Mutational analysis of a minibinder against an Rrf2 family regulator

The target was an Rrf2 family transcriptional regulator from a Thermotogota bacterium, possibly a single domain of the protein. The site comprised its N-terminal segment and mainly helical stretches of its C-terminal half, with both nonpolar and charged side chains. The binder was a 71-residue minibinder that met this site with two helices. All complexes were modeled, and the binding outcomes drawn from them are predictions rather than measurements.

Target sequence: MGLTLKSGYGLRALVELAKAQESGHPKLSVKEILERQEMPKDFLEKILGELRQAGIVETVRGRHGGYRLAMPASKVTVKSVIDALETPMRVLSCIINQDCPRFGDCAVKYVWYKVNDAITRELADMTLKDLVEIESRLKTSRDLKGLMEMKEV

Starting binder sequence: HSKDEEDMAKIKMALREMAAELERLRARVRQLRREGDKEGAARVHKQFLELKTHHILHQIVLHNIWQRVNQ

Modelled complex:
Amino acid sequence: MGLTLKSGYGLRALVELAKAQESGHPKLSVKEILERQEMPKDFLEKILGELRQAGIVETVRGRHGGYRLAMPASKVTVKSVIDALETPMRVLSCIINQDCPRFGDCAVKYVWYKVNDAITRELADMTLKDLVEIESRLKTSRDLKGLMEMKEV
Amino acid sequence: HSKDEEDMAKIKMALREMAAELERLRARVRQLRREGDKEGAARVHKQFLELKTHHILHQIVLHNIWQRVNQ
Repeated sequence: MGLTLKSGYGLRALVELAKAQESGHPKLSVKEILERQEMPKDFLEKILGELRQAGIVETVRGRHGGYRLAMPASKVTVKSVIDALETPMRVLSCIINQDCPRFGDCAVKYVWYKVNDAITRELADMTLKDLVEIESRLKTSRDLKGLMEMKEV
Repeated sequence: HSKDEEDMAKIKMALREMAAELERLRARVRQLRREGDKEGAARVHKQFLELKTHHILHQIVLHNIWQRVNQ
């Protein structure tokens, strides 16, 4: 299972939609998402288009139109979001172990396969509702805050 | 939860490896900027951001497993 900036931004946008759904006001415009999560506007629009094609979000017309989750946040797994936005052939080892000489022995590759398997199993059971709950518990923590604020170097 | 503890150990190892690589990528971006190679710096910076995304998601997964084991 591979991750790019598209998946990171997609999950950040979907967490905002999940929070909106939980609050009883389930829709956000592109502008409202960008006010809460910094990312390139055109990139967000592309991501939302792909999520709409996958049936994860839907458009809402009207003065306060925008996007909302197409189903309860408790029914949207993190893995399904990544699968909708990424090709299935990208794995973490492609970033670290690109079949390149720097990482190139079988023991290192085996470890990364085992790690990717564990992560995939966990993300297949983790929902957007779970991410909202984790964010709520860890507001002062760096773990989820860092995911939500990925602009630094 | 023997399986959960095994998974946490693997993820902790992966986090250590990613942290080391993140530091290497950060240093490389700075080096490329000092050399005036703006396009090389931008390319490596994108790699850094992508690995940072993996690192954060692994931290979230680790925390979620930890909570399950300790509840």

Every mutation was made in the binder. The first variant, Q59E, replaced a helix 2 glutamine that had no persistent contact with the target. Predicted binding was worse than that of the starting design. Glu59 found no partner either, and binder Lys10 lost touch with target Lys114, although the contacts did not clearly explain the decline.

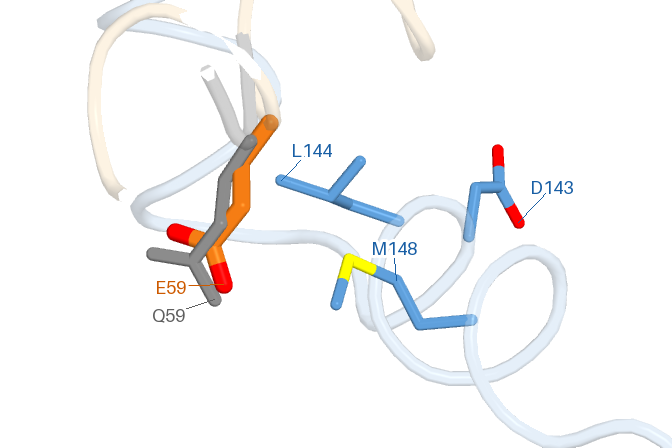
Q59E with target Asp143, Leu144 and Met148; close-ups show the old side chain in gray, the new one in orange and target residues in blue. Here and below, any dashes link polar atoms that lie close in one sampled model; the discussion ignores those that don't recur across predictions.

Q59E was next paired with R68Q, which removed an arginine salt-bridged to target Glu122. With both, the target was expected to be held far more weakly. No reliable binding mode emerged. Since Q59E alone had been less damaging, losing the salt bridge probably added to the cost.

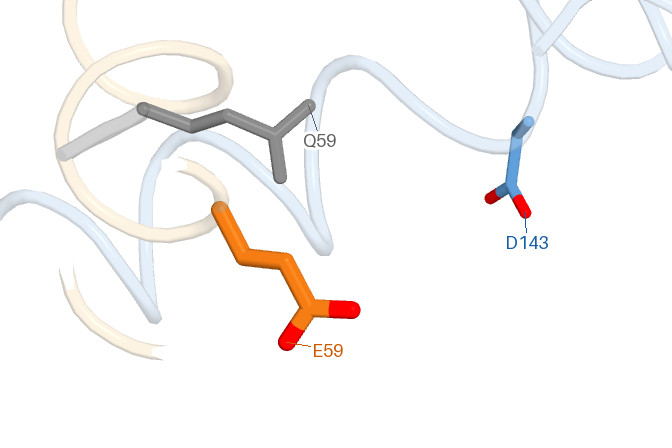
Q59E with target Asp143.

M18R and Q59S altered a helix 1 methionine resting against target Leu92 and the unpaired Gln59. The predicted consequence was greatly weakened binding. The complex could not be modeled with confidence. Arginine may have suited the nonpolar contact poorly, but neither mutation was tested alone.

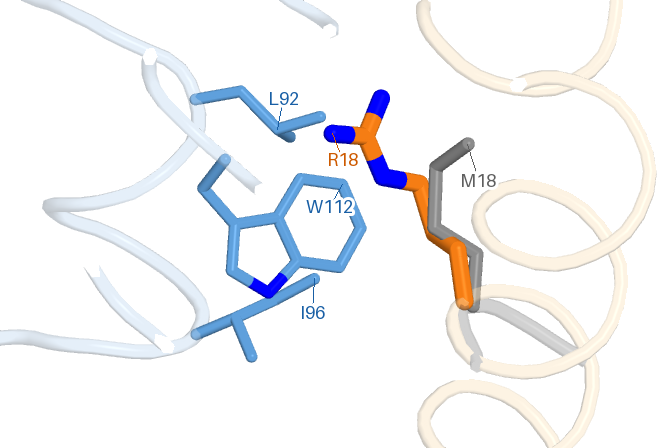
M18R, superimposed on the earlier complex, with target Leu92, Ile96 and Trp112.

I11Q and H54Y affected both helices. Binder Ile11 touched target Ile119, while binder His54 hydrogen-bonded to the backbone of target Leu3 and contacted Leu3, Leu92 and Ile95. The prediction was that the pair sharply reduced binding. The binder's placement became uncertain, perhaps because glutamine made a nonpolar contact polar, or because tyrosine could not reproduce the histidine's hydrogen bond.

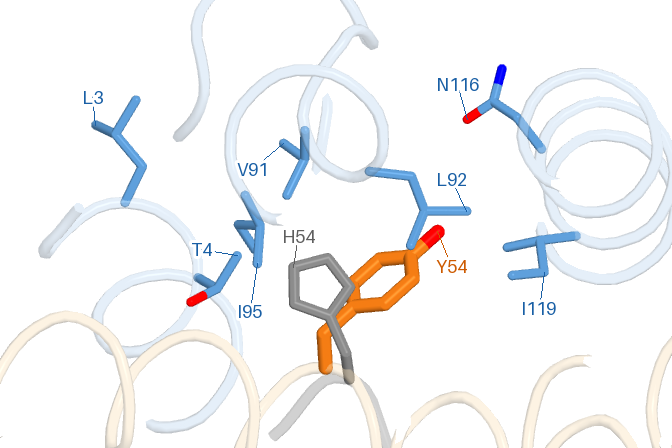
H54Y with target Leu3, Leu92, Ile95 and Ile119.

K3H and K46L replaced one lysine near the similarly charged target Arg121 and another that grazed target Leu5. For this variant, computed affinity declined steeply. No dependable complex was obtained, and the original contacts offered no explanation.

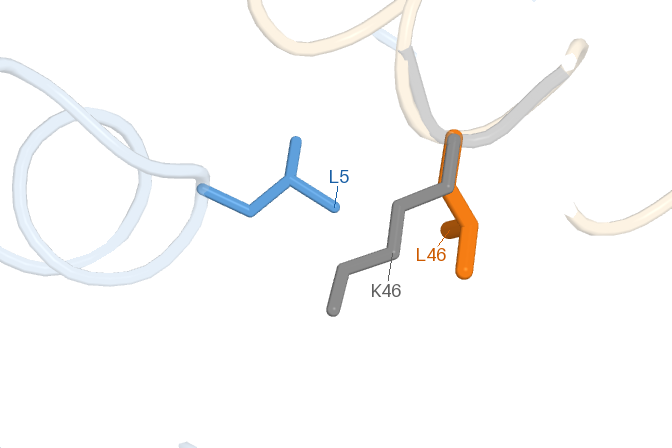
K46L, superimposed on the earlier complex, with target Leu5.

K3Y and R68N again removed the positive charges near target Arg121 and Glu122, respectively. Under these mutations, predicted affinity went far down. The binding mode was unresolved. Both variants lacking binder Arg68 had now fared badly, consistent with a useful salt bridge, but so had both lacking binder Lys3.

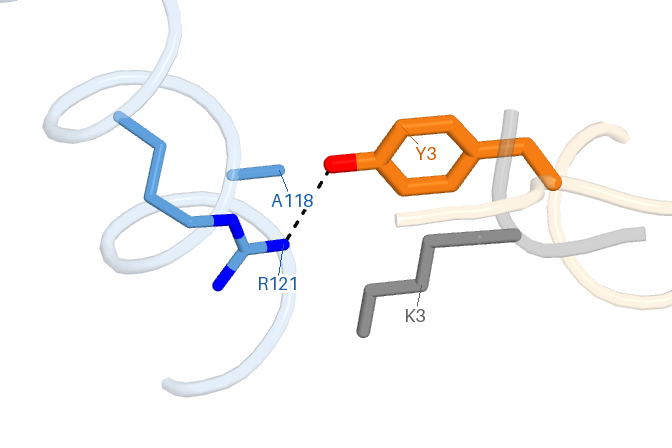
K3Y with target Ala118 and Arg121.

L49K and T53K changed two lightly engaged helix 2 residues. Leu49 brushed target Leu5 and Met150, and Thr53 brushed target Thr4, Leu5, Gly8 and Leu147. Predicted binding was far worse than that of the starting design, still the best so far. No convincing arrangement was found, plausibly because this largely nonpolar patch could not compensate for added charges.

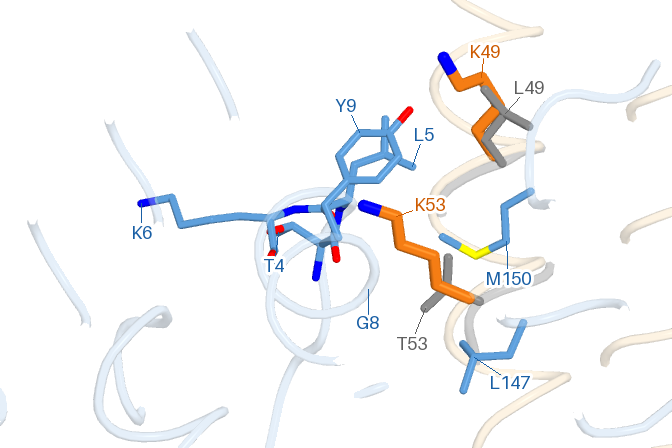
T53K and L49K, superimposed on the earlier complex, with target Thr4, Leu5, Gly8, Leu147 and Met150.

T53F and H58F replaced the same threonine and a histidine lying against target Ile119. With these, the target was expected to be held more tightly, and both were carried forward. Binder Phe53 nestled against target Leu3, Ser7, Gly8, Leu11 and Met150, while binder Phe58 reached target Trp112 and Val115 as well as Ile119. Binder Leu57 lost contact with target Leu3. The rings probably buried more nonpolar surface, although their contributions could not be separated.

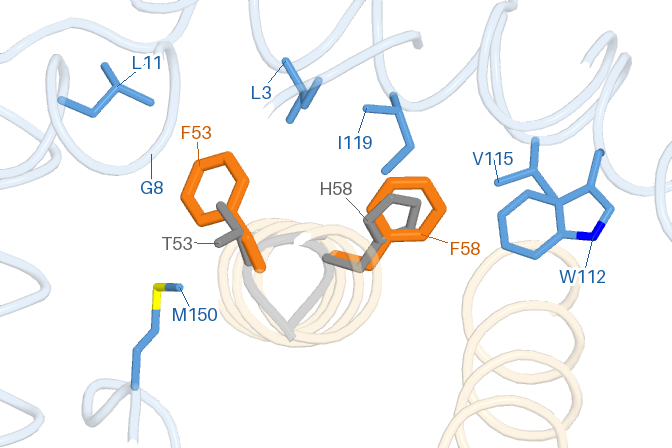
T53F and H58F with target Leu3, Gly8, Leu11, Trp112, Val115, Ile119 and Met150.

N64R lengthened a residue that touched target Met126. The predicted consequence was strengthened binding, and this variant became the best design so far. Arg64 kept that contact, formed salt bridges with target Glu122 and Asp130, and hydrogen-bonded to the backbone of Asp125. The binder also moved, bringing its Ile60 to target Leu131 and its His63 to target Leu147. A long, positive side chain appeared to complement this acidic patch.

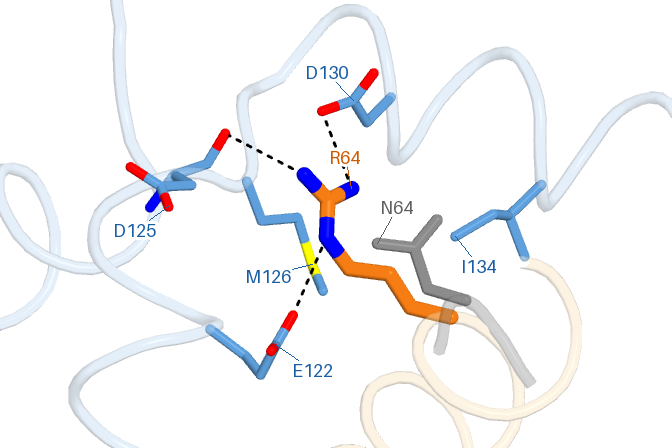
N64R with target Glu122, Asp125, Met126 and Asp130.

L51E and I65V changed a leucine that by then had no lasting target contact and an isoleucine beside target Glu122. The prediction was that they reduced binding. Glu51 gained no partner and Val65 still touched Glu122, so the contacts left the loss unexplained.

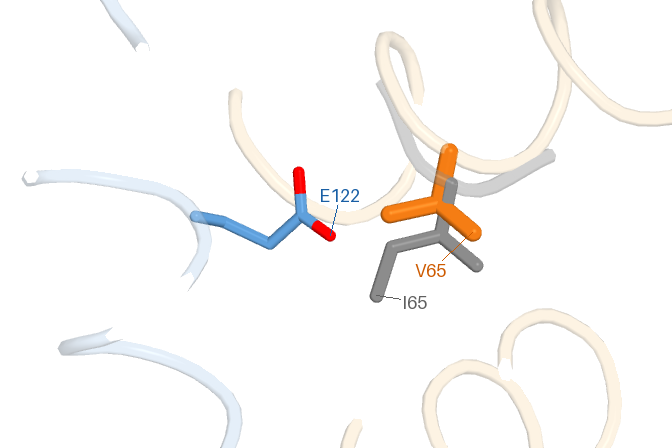
I65V with target Glu122.

F53Y added a hydroxyl to the ring seated against target Leu3, Ser7, Gly8 and Leu11. Computed affinity held roughly steady, and phenylalanine was retained. In a shifted complex, Tyr53 hydrogen-bonded to target Ser7 and the Gly8 backbone and touched Thr4 and Met150, but no longer reached Leu11. The polar gains may have been offset by lost nonpolar contact.

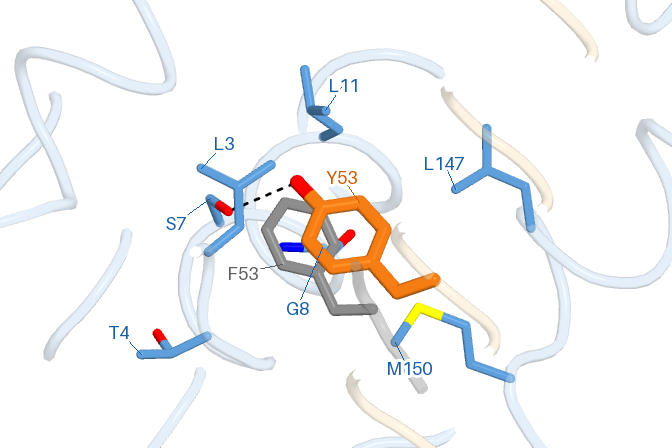
F53Y with target Leu3, Thr4, Ser7, Gly8, Leu11 and Met150.

E50Y and L57W enlarged a glutamate touching target Thr4 and Leu5 and a leucine touching target Leu123. Under this pair, predicted affinity went down sharply. Tyr50 kept only Thr4, whereas Trp57 reached target Leu11, Val78, Leu123 and Leu131. The binder was displaced, its Phe53 leaving target Leu3 and Leu11 and its Ile60 leaving target Leu131. The extra bulk may have crowded out better-fitting neighbors.

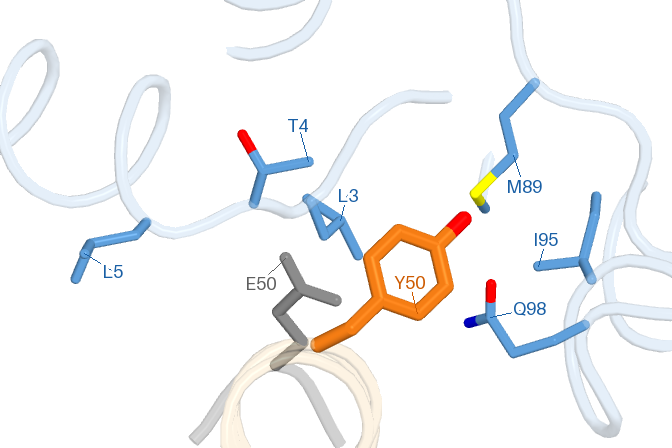
E50Y with target Leu3, Thr4 and Leu5.

Q59E was then applied to the best design so far, in which Gln59 just reached target Leu147. Predicted binding was on par with that design's, and the mutation was not kept. Glu59 again had no regular partner. As the binder moved, its Ile56 replaced its His63 against target Leu147, and its His45 met target Val153. The effect of Q59E thus seemed to depend on the surrounding sequence.

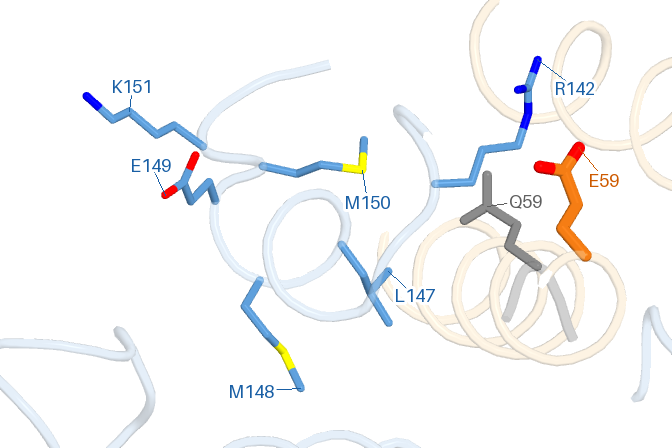
Q59E with target Arg142, Leu147, Met148, Glu149 and Lys151.

D7Y and F58S replaced an aspartate that touched target Ala118 and was salt-bridged to Arg121, and the ring against target Val115 and Ile119. With both, the target was expected to be held far more weakly. The binder shifted, and Tyr7 touched Ala118 and hydrogen-bonded to Arg121, while Ser58 only skimmed Ile119. Losing the charge pair, the nonpolar cover or both could account for the result.

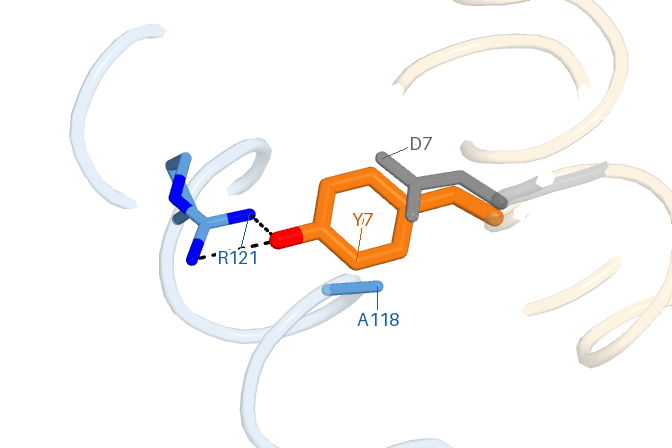
D7Y with target Ala118 and Arg121, with the earlier binder superimposed on the variant complex.

F58Y and H63Y changed that same ring and the histidine against target Leu147. The predicted consequence was strengthened binding, and both were carried forward. In a repositioned complex, Tyr58 still covered target Val115 and Ile119, and Tyr63 lay against target Ile134. The new contact may have helped, but neither tyrosine could be credited alone.

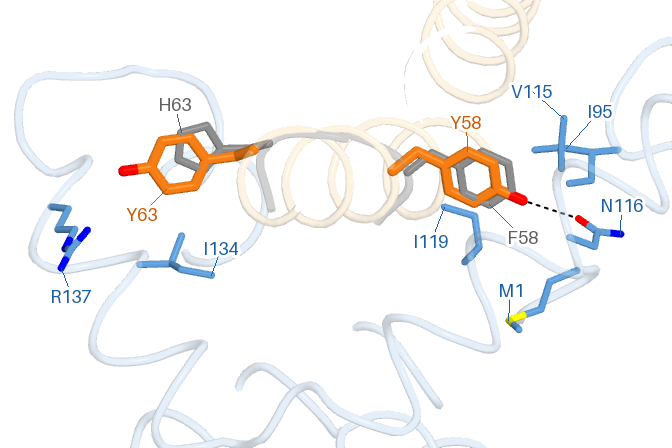
F58Y and H63Y with target Val115, Ile119, Ile134 and Arg137.

D7L and I60A removed the salt bridge to target Arg121 and shortened an isoleucine touching target Met126, Leu131 and Leu144. The prediction was that they reduced binding. Leu7 kept only target Ala118, and Ala60 touched only target Ile134. The binder resettled, with its Tyr63 against target Arg137 and its Trp66 against target Leu144, but such gains apparently did not make up for the losses.

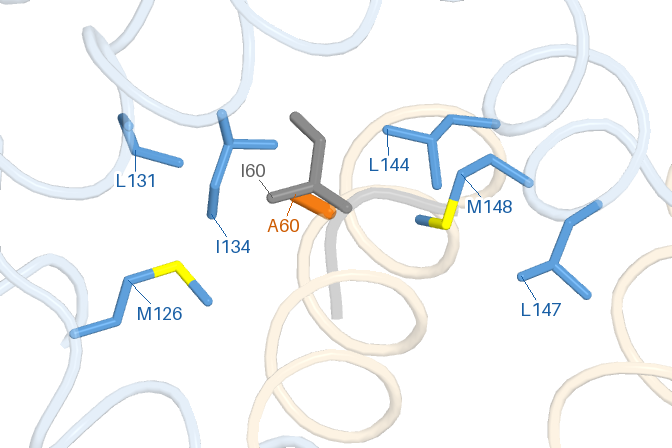
I60A with target Met126, Leu131, Ile134 and Leu144.

Q47E and I56W altered two residues that had no consistent target contact in the best design so far. Computed affinity stayed about level, and neither was kept. Glu47 remained unengaged, while Trp56 contacted target Leu11, Arg12 and Leu131 and hydrogen-bonded to Glu135. The binder moved, and its Lys10 and Glu21 lost target Lys114 and Ile96, respectively, suggesting that contacts had been traded with little net gain.

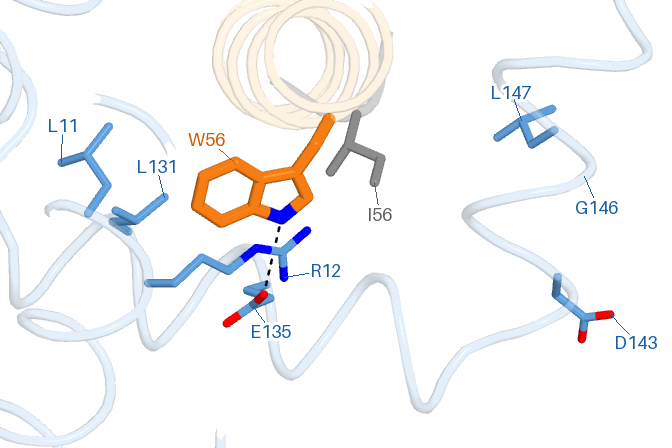
I56W with target Leu11, Arg12, Leu131 and Glu135.

The best design overall carried T53F, H58Y, H63Y and N64R. Its interface was modeled with confidence, and its predicted binding was far better than that of the starting design.

Final binder sequence: HSKDEEDMAKIKMALREMAAELERLRARVRQLRREGDKEGAARVHKQFLELKFHHILYQIVLYRIWQRVNQ

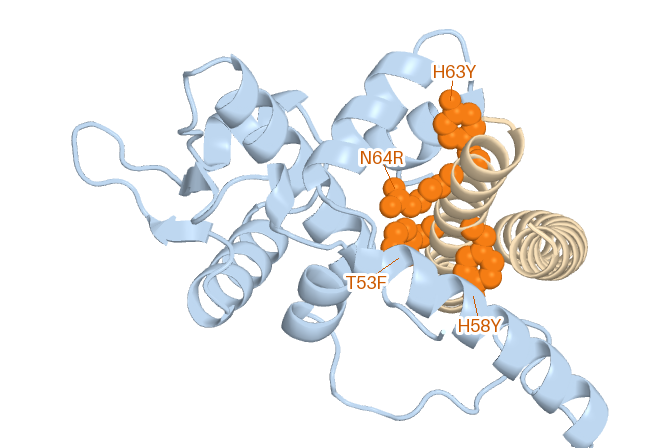
The final complex, with the target in pale blue, the binder in pale orange and the side chains that differ from the start as orange spheres.

The predictions favored a largely nonpolar helix 2 face flanked by matched charges. They supported an aromatic ring at binder position 53 against target Leu3, Gly8 and Leu11, another at 58 over target Val115 and Ile119, and tyrosine at 63 against target Ile134. Binder Ile11, Leu57, Ile60 and Val61 supplied aliphatic contacts, and binder His54 hydrogen-bonded to the target's N-terminal backbone. Arginine at binder position 64, facing target Glu122 and Asp130, was the only improvement isolated to one mutation. The results also favored keeping binder Arg68 opposite target Glu122 and binder Asp7 opposite target Arg121.

The predictions disfavored removing those salt bridges, placing positive charges at binder positions 18, 49 and 53, shrinking positions 58 or 60, and enlarging 50 and 57 together, although all of these were tested only in paired mutations. Additional contacts brought no predicted benefit when they came at the expense of existing ones.